The starting design, an 85-residue minibinder, lay with its first helix across a putative pterin-4-alpha-carbinolamine dehydratase from Flavobacteriaceae. All structures and binding effects described here were computed, and none was measured.

Target sequence: MTLLTQDAIEKKLLRFPDWEYYENAIHVEFEFDNFKDCFSAMSRIAFECEAQNHHPNWTNVYNILTISLSTHSANGVTEKDFKLAEAIETIVEVQE

Starting binder sequence: MSSSESSERRRRRLEREVRRIENFLRRFMSLYKRRRASEDKSDEKREIIELLEISLPLAMAEYKRVAKELGVSEEEAERFLERLR

Toward one end of the helix, binder R9 and R12 formed salt bridges with target D33, binder R16 with target E96, and binder R20 with target D18 and E89. Binder N23 hydrogen-bonded to the backbone of target P17. Further along, binder F24, R27 and L31 covered a helical stretch of the target comprising E10, K11, L13 and L14, and binder R34 and R35 paired with target D7. All mutations were in the binder, and each variant was made from, and compared with, the best design so far, termed the incumbent.

The R27N, E39P and I48E variant was predicted to be a much stronger binder than the starting design. N27 retained contact with target L13 but gave up the arginine's other interactions, including a salt bridge to target E10. E48, on the second helix, turned a marginal contact with target K11 into a salt bridge, while P39, in a loop, made no lasting contact. Binder R16 now paired with target D18, and binder N23 gained a hydrogen bond to target E20. Placing an acid beside the lysine plausibly helped, although no mutation could be credited individually. This variant became the incumbent.

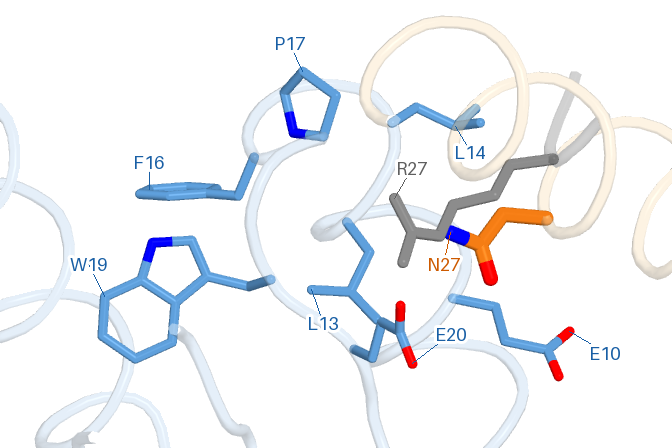
R27N near target E10, L13, L14 and W19, with the old side chain in gray, the new one in orange and target residues in blue. Dashes in these pictures mark polar contacts in a single prediction; only those that persist from model to model count as bonds in the text.

Where R16N and R20A were made, predicted affinity fell sharply, and no reliable binding mode emerged. Both arginines had formed salt bridges with D18 in a target loop, and R20 had also rested against target P17. Neither replacement was charged or long, so the acidic loop probably lacked a partner.

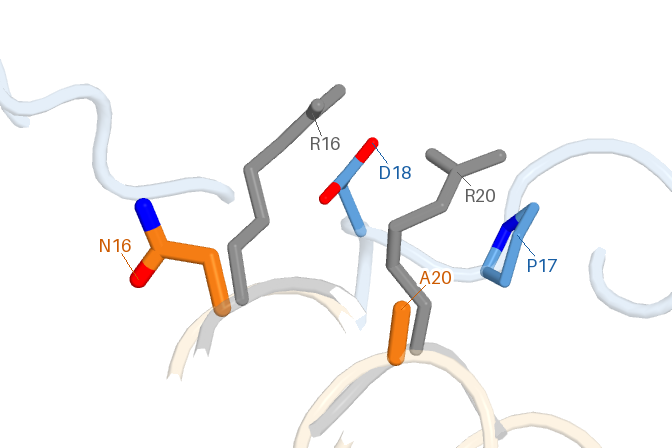
R20A and R16N beside target P17 and D18, overlaid on the earlier pose.

For F28L, R34K and E48Q, the computed trend in binding was steeply downward, leaving the binder's position uncertain. F28 had only grazed target L14, whereas R34 had bridged target D7 and E10, and E48 had paired with target K11. Glutamine removed the negative charge, and lysine, though positive, may have been less able than arginine to span neighboring carboxylates.

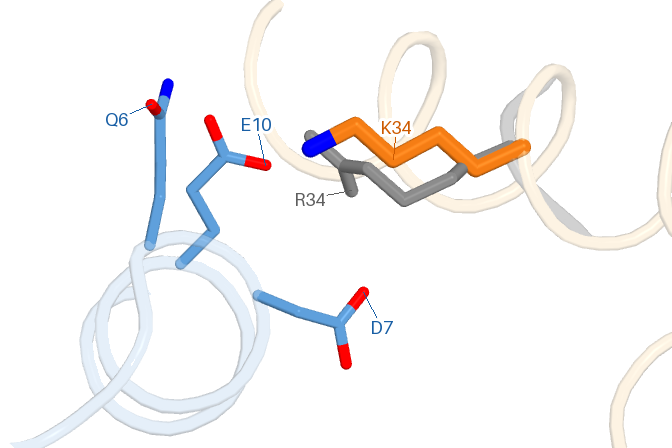
R34K near target Q6, D7 and E10, overlaid on the earlier pose.

The R16Q and L31R variant was predicted to bind far more weakly than the incumbent and could not be docked convincingly. L31 had nestled among target D7, E10, K11 and L14. Arginine there may have been too long, or repelled by the lysine, while Q16 lacked the charge that had engaged target D18.

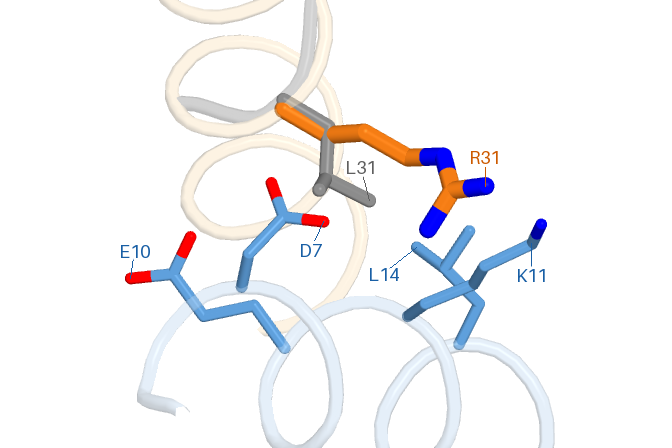
L31R among target D7, E10, K11 and L14, overlaid on the earlier pose.

With R16T and S30N, modelled affinity dropped steeply, and no dependable complex was obtained. Threonine could not reproduce the salt bridge from R16 to target D18. S30 had hydrogen-bonded to target E10, an interaction that the larger asparagine may have been poorly placed to preserve.

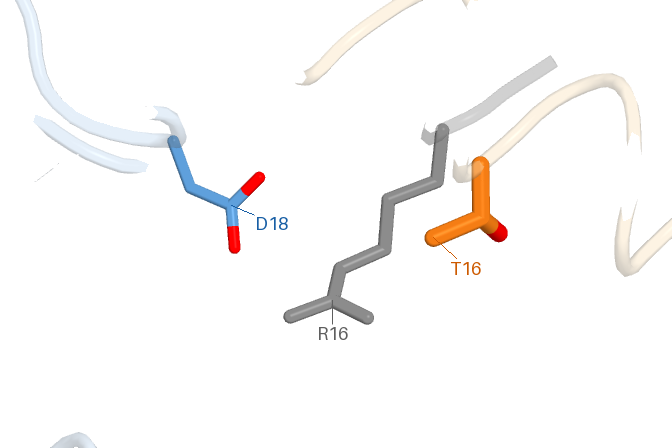
R16T beside target D18.

The predicted effect of F24Y with E48I was strongly negative, and the binding mode was unresolved. F24 had lain against target L14, and tyrosine conserved its aromatic ring. Restoring isoleucine at position 48 removed the charge that paired with target K11, chemically the more drastic change.

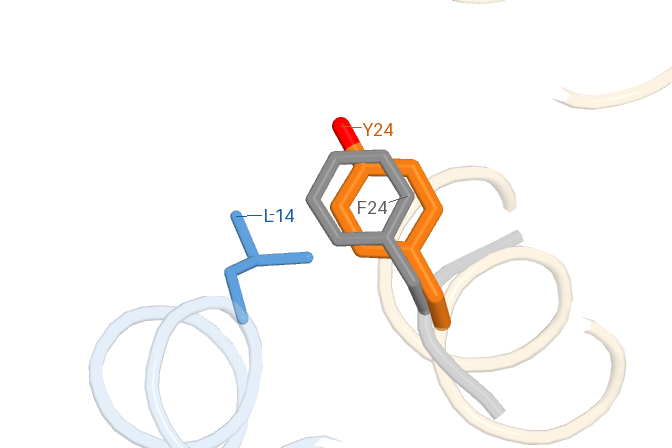
F24Y beside target L14.

The R16M and F24Q variant was a much weaker predicted binder than the incumbent, with no credible placement on the target. Methionine offered length but no charge to target D18, and glutamine put a polar amide where an aromatic ring had covered target L14. Either mismatch could have been responsible.

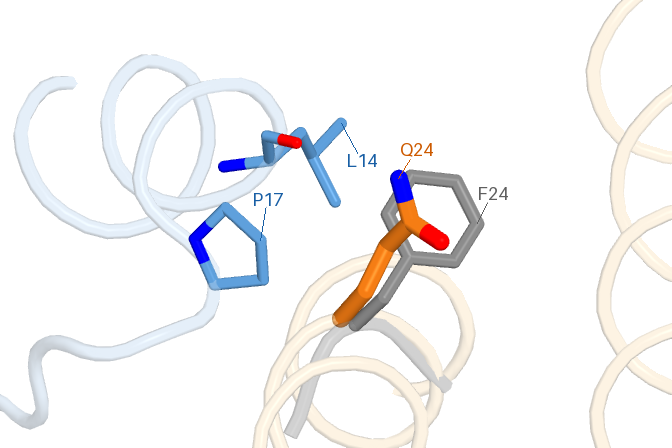
F24Q near target L14 and P17, overlaid on the earlier pose.

Where F28L was made alone, predicted affinity declined. Leucine packed against target L14, which phenylalanine had only brushed, and the hydrogen bond from binder N23 to target E20 disappeared. The contacts gave no clear cause, but added hydrophobic contact evidently did not guarantee a better prediction.

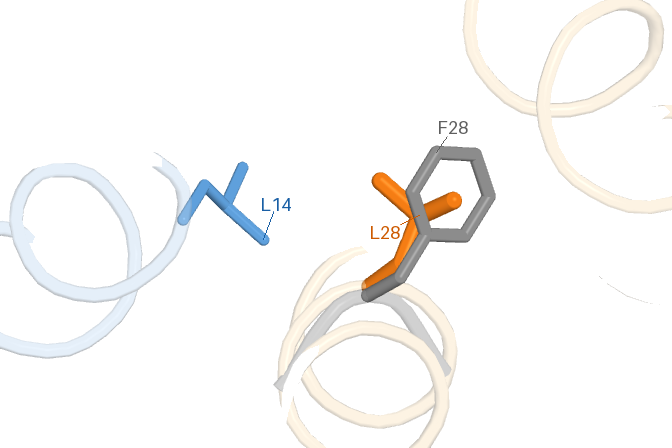
F28L beside target L14.

For R20K, N27M and F28A, computed binding stayed about level, and the incumbent was retained. The binder nevertheless shifted. K20 hydrogen-bonded to the backbone of target E29 instead of engaging target D18, M27 contacted target E10 and L13, and A28 remained at the fringe of target L14. Binder R16 left target D18 for target E29 and E31, and binder R13 also reached E31. These new salt bridges on the target's strand may have offset the interactions lost at its loops.

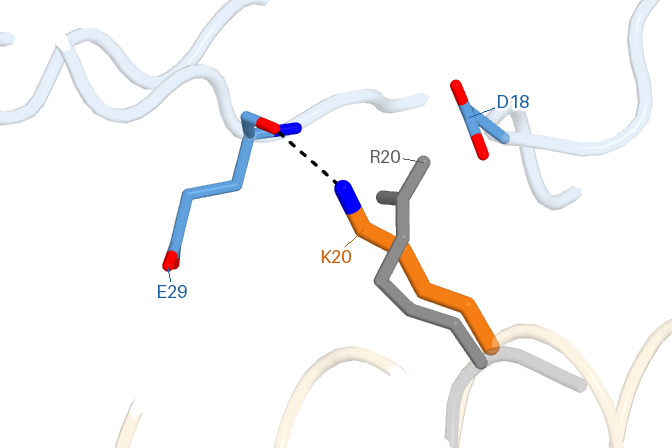
R20K near target D18 and E29, with the earlier binder overlaid on the new pose.

The R34Q and E48Q variant was predicted to bind much less well than the incumbent and had no well-defined pose. The glutamines could still form hydrogen bonds, but neither supplied the charge that had matched target D7 and E10 at position 34, or target K11 at position 48. Polarity alone seemed insufficient at one or both sites.

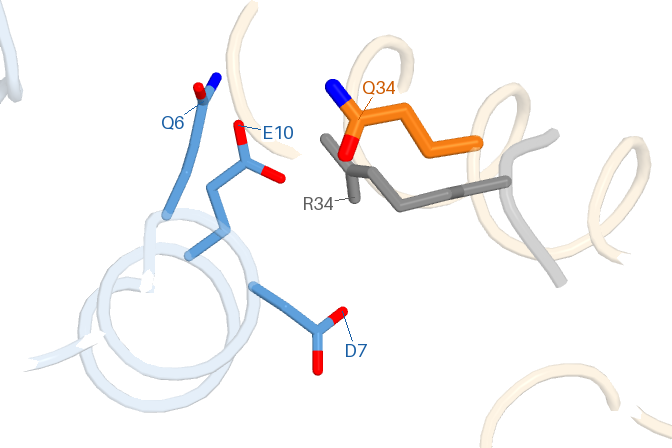
R34Q near target Q6, D7 and E10.

When N23Q and L31Q were introduced, expected affinity fell markedly, and the complex could not be modelled with confidence. N23 had hydrogen-bonded to target E20 and the backbone of target P17, and an extra methylene may have displaced its amide. Q31 brought a polar group to a site where leucine had packed against target L14 and its neighbors.

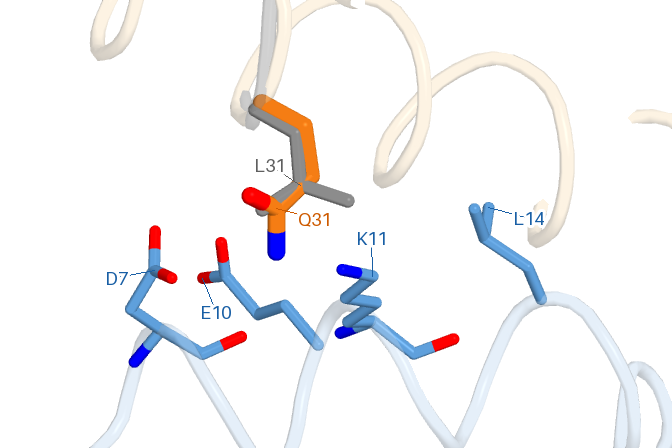
L31Q among target D7, E10, K11 and L14, overlaid on the earlier pose.

With F24Y and L31V, the direction of predicted binding was upward. Y24 still covered target L14, while the smaller V31 kept target E10 and K11 but no longer reached D7 or L14. Binder R9 lost its salt bridge to target D33. These contacts did not explain the gain, although the tolerance of tyrosine suggested that E48I had caused the earlier loss with F24Y. Both mutations were carried forward in the new incumbent.

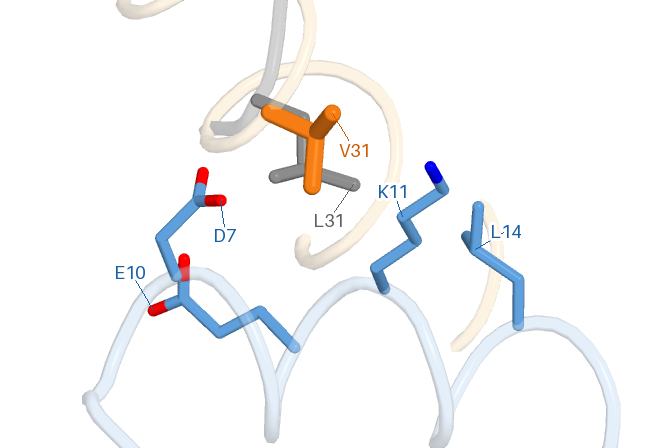
L31V among target D7, E10, K11 and L14.

The R9K, N27Q and E48N variant was modelled as a far weaker binder than the incumbent, without a trustworthy pose. R9 had been only loosely associated with target D33, and N27 had rested on target L13. Those substitutions were conservative, making loss of the E48 charge opposite target K11 a plausible, though unisolated, cause.

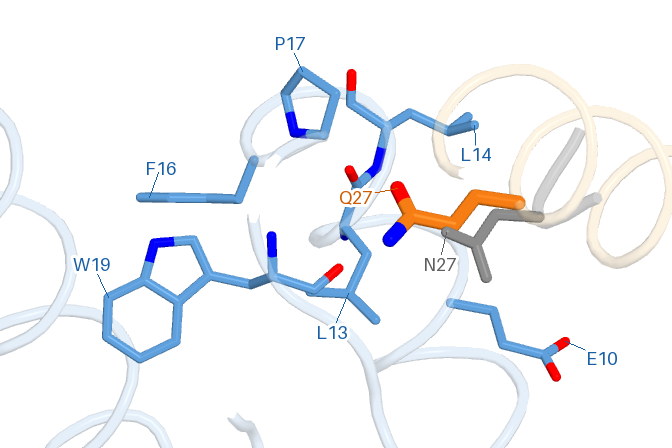
N27Q near target E10, L13, L14 and W19, overlaid on the earlier pose.

Where R16L, R26K and R34Q were combined, predicted affinity dropped heavily, and the binder found no convincing position. R26 had made no persistent target contact. The other mutations neutralized the partners of target D18 and of target D7 and E10, probably weakening widely separated parts of the interface at once.

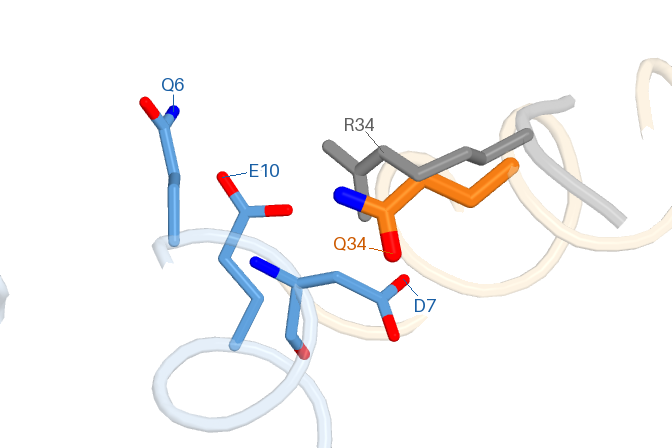
R34Q near target Q6, D7 and E10, overlaid on the earlier pose.

For R20K alone, computed binding moved sharply downward, and no reliable pose remained. Arginine had both packed against target P17 and D18 and formed a salt bridge with D18. Since lysine preserved the charge, the reach and flat shape of the guanidinium group probably mattered. Lysine had been tolerated earlier only with other mutations and a shifted pose.

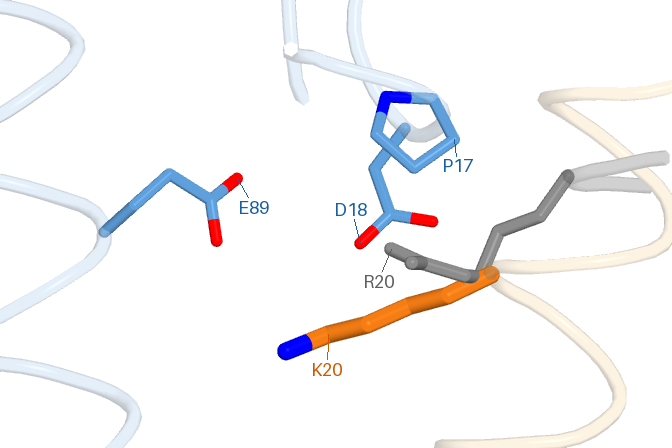
R20K near target P17, D18 and E89.

The F28A variant was predicted to be a much stronger binder than the incumbent. Alanine, like phenylalanine, made only glancing contact with target L14. Binder R9 regained its salt bridge to target D33, and binder N23 lost its hydrogen bond to target E20, as it had with F28L. The contacts did not account for so large a gain, but removing bulk at the interface edge may have let the helix settle better. This variant became the incumbent.

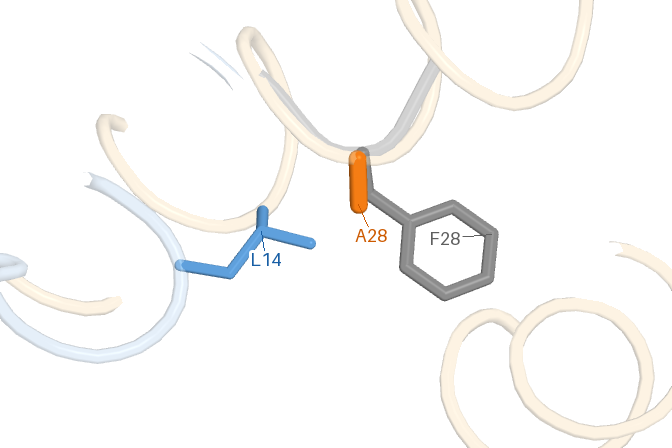
F28A beside target L14.

With R12Y, R19M and Y24W, modelled affinity decreased greatly. Y12 still lay against target E31 but lacked the arginine's salt bridges to E31 and D33, and binder R9 also released target D33. M19 packed against target D18, where R19 had only skimmed target P17 and E29, and W24 retained contact with target L14. Losing charge pairing at this end of the helix was the likeliest explanation.

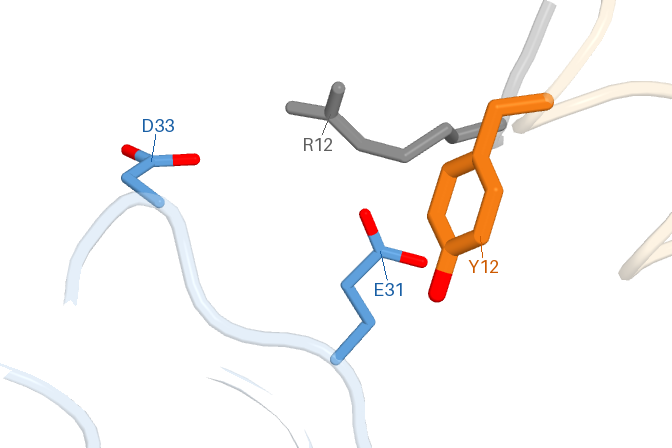
R12Y near target E31 and D33.

The predicted change for R12I, R20M and L51D was steeply downward, with no dependable binding mode. Hydrophobic side chains replaced the arginines that had paired with target E31 and D33 and with target D18, presumably leaving those acids poorly compensated. L51, on the second helix, had made no stable target contact, so any effect of the aspartate may have been indirect.

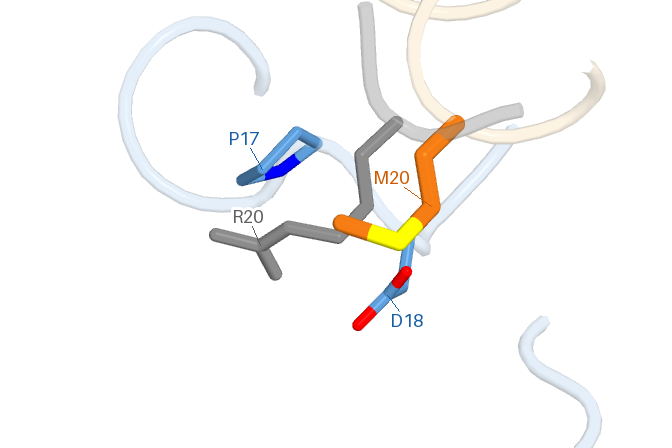
R20M beside target P17 and D18.

The best design overall carried F24Y, R27N, F28A, L31V, E39P and I48E. It was predicted to bind far better than the starting design, with a confidently modelled interface.

Final binder sequence: MSSSESSERRRRRLEREVRRIENYLRNAMSVYKRRRASPDKSDEKREEIELLEISLPLAMAEYKRVAKELGVSEEEAERFLERLR

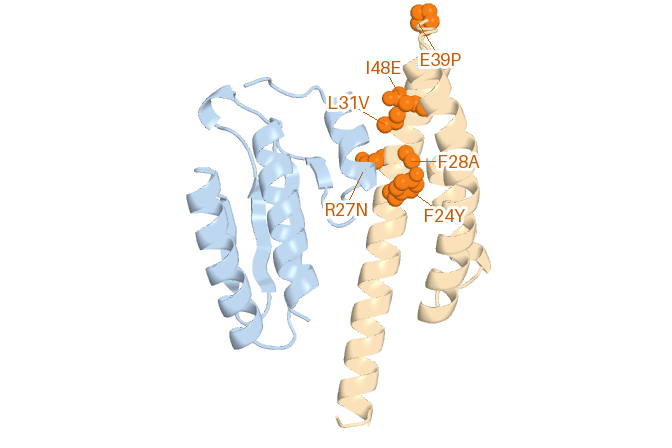
The final complex, with the target in pale blue, the binder in pale orange and side chains differing from the start as orange spheres.

Taken together, the predictions favored a helix presenting arginines to the target's acidic patches: binder R12, supported by R9, at target E31 and D33; binder R16 and R20 at target D18; and binder R34 and R35 at target D7, with R34 also reaching E10. They also favored an acid at binder position 48, opposite target K11. Between the charged ends, the preferred design placed an aromatic ring at position 24 on target L14, a compact hydrophobic residue at 31 against target E10 and K11, and alanine at 28. Short polar residues completed the face, with binder N23 at the target P17 backbone, N27 on target L13 and S30 at target E10.

The predictions disfavored neutralizing binder positions 12, 16, 20, 34 or 48, placing long polar side chains at 31, and using leucine or phenylalanine instead of alanine at 28. Even lysine was a poor substitute for R20 when introduced alone. Only positions 20 and 28 were tested singly, so the other preferences remained inferences from combined mutations.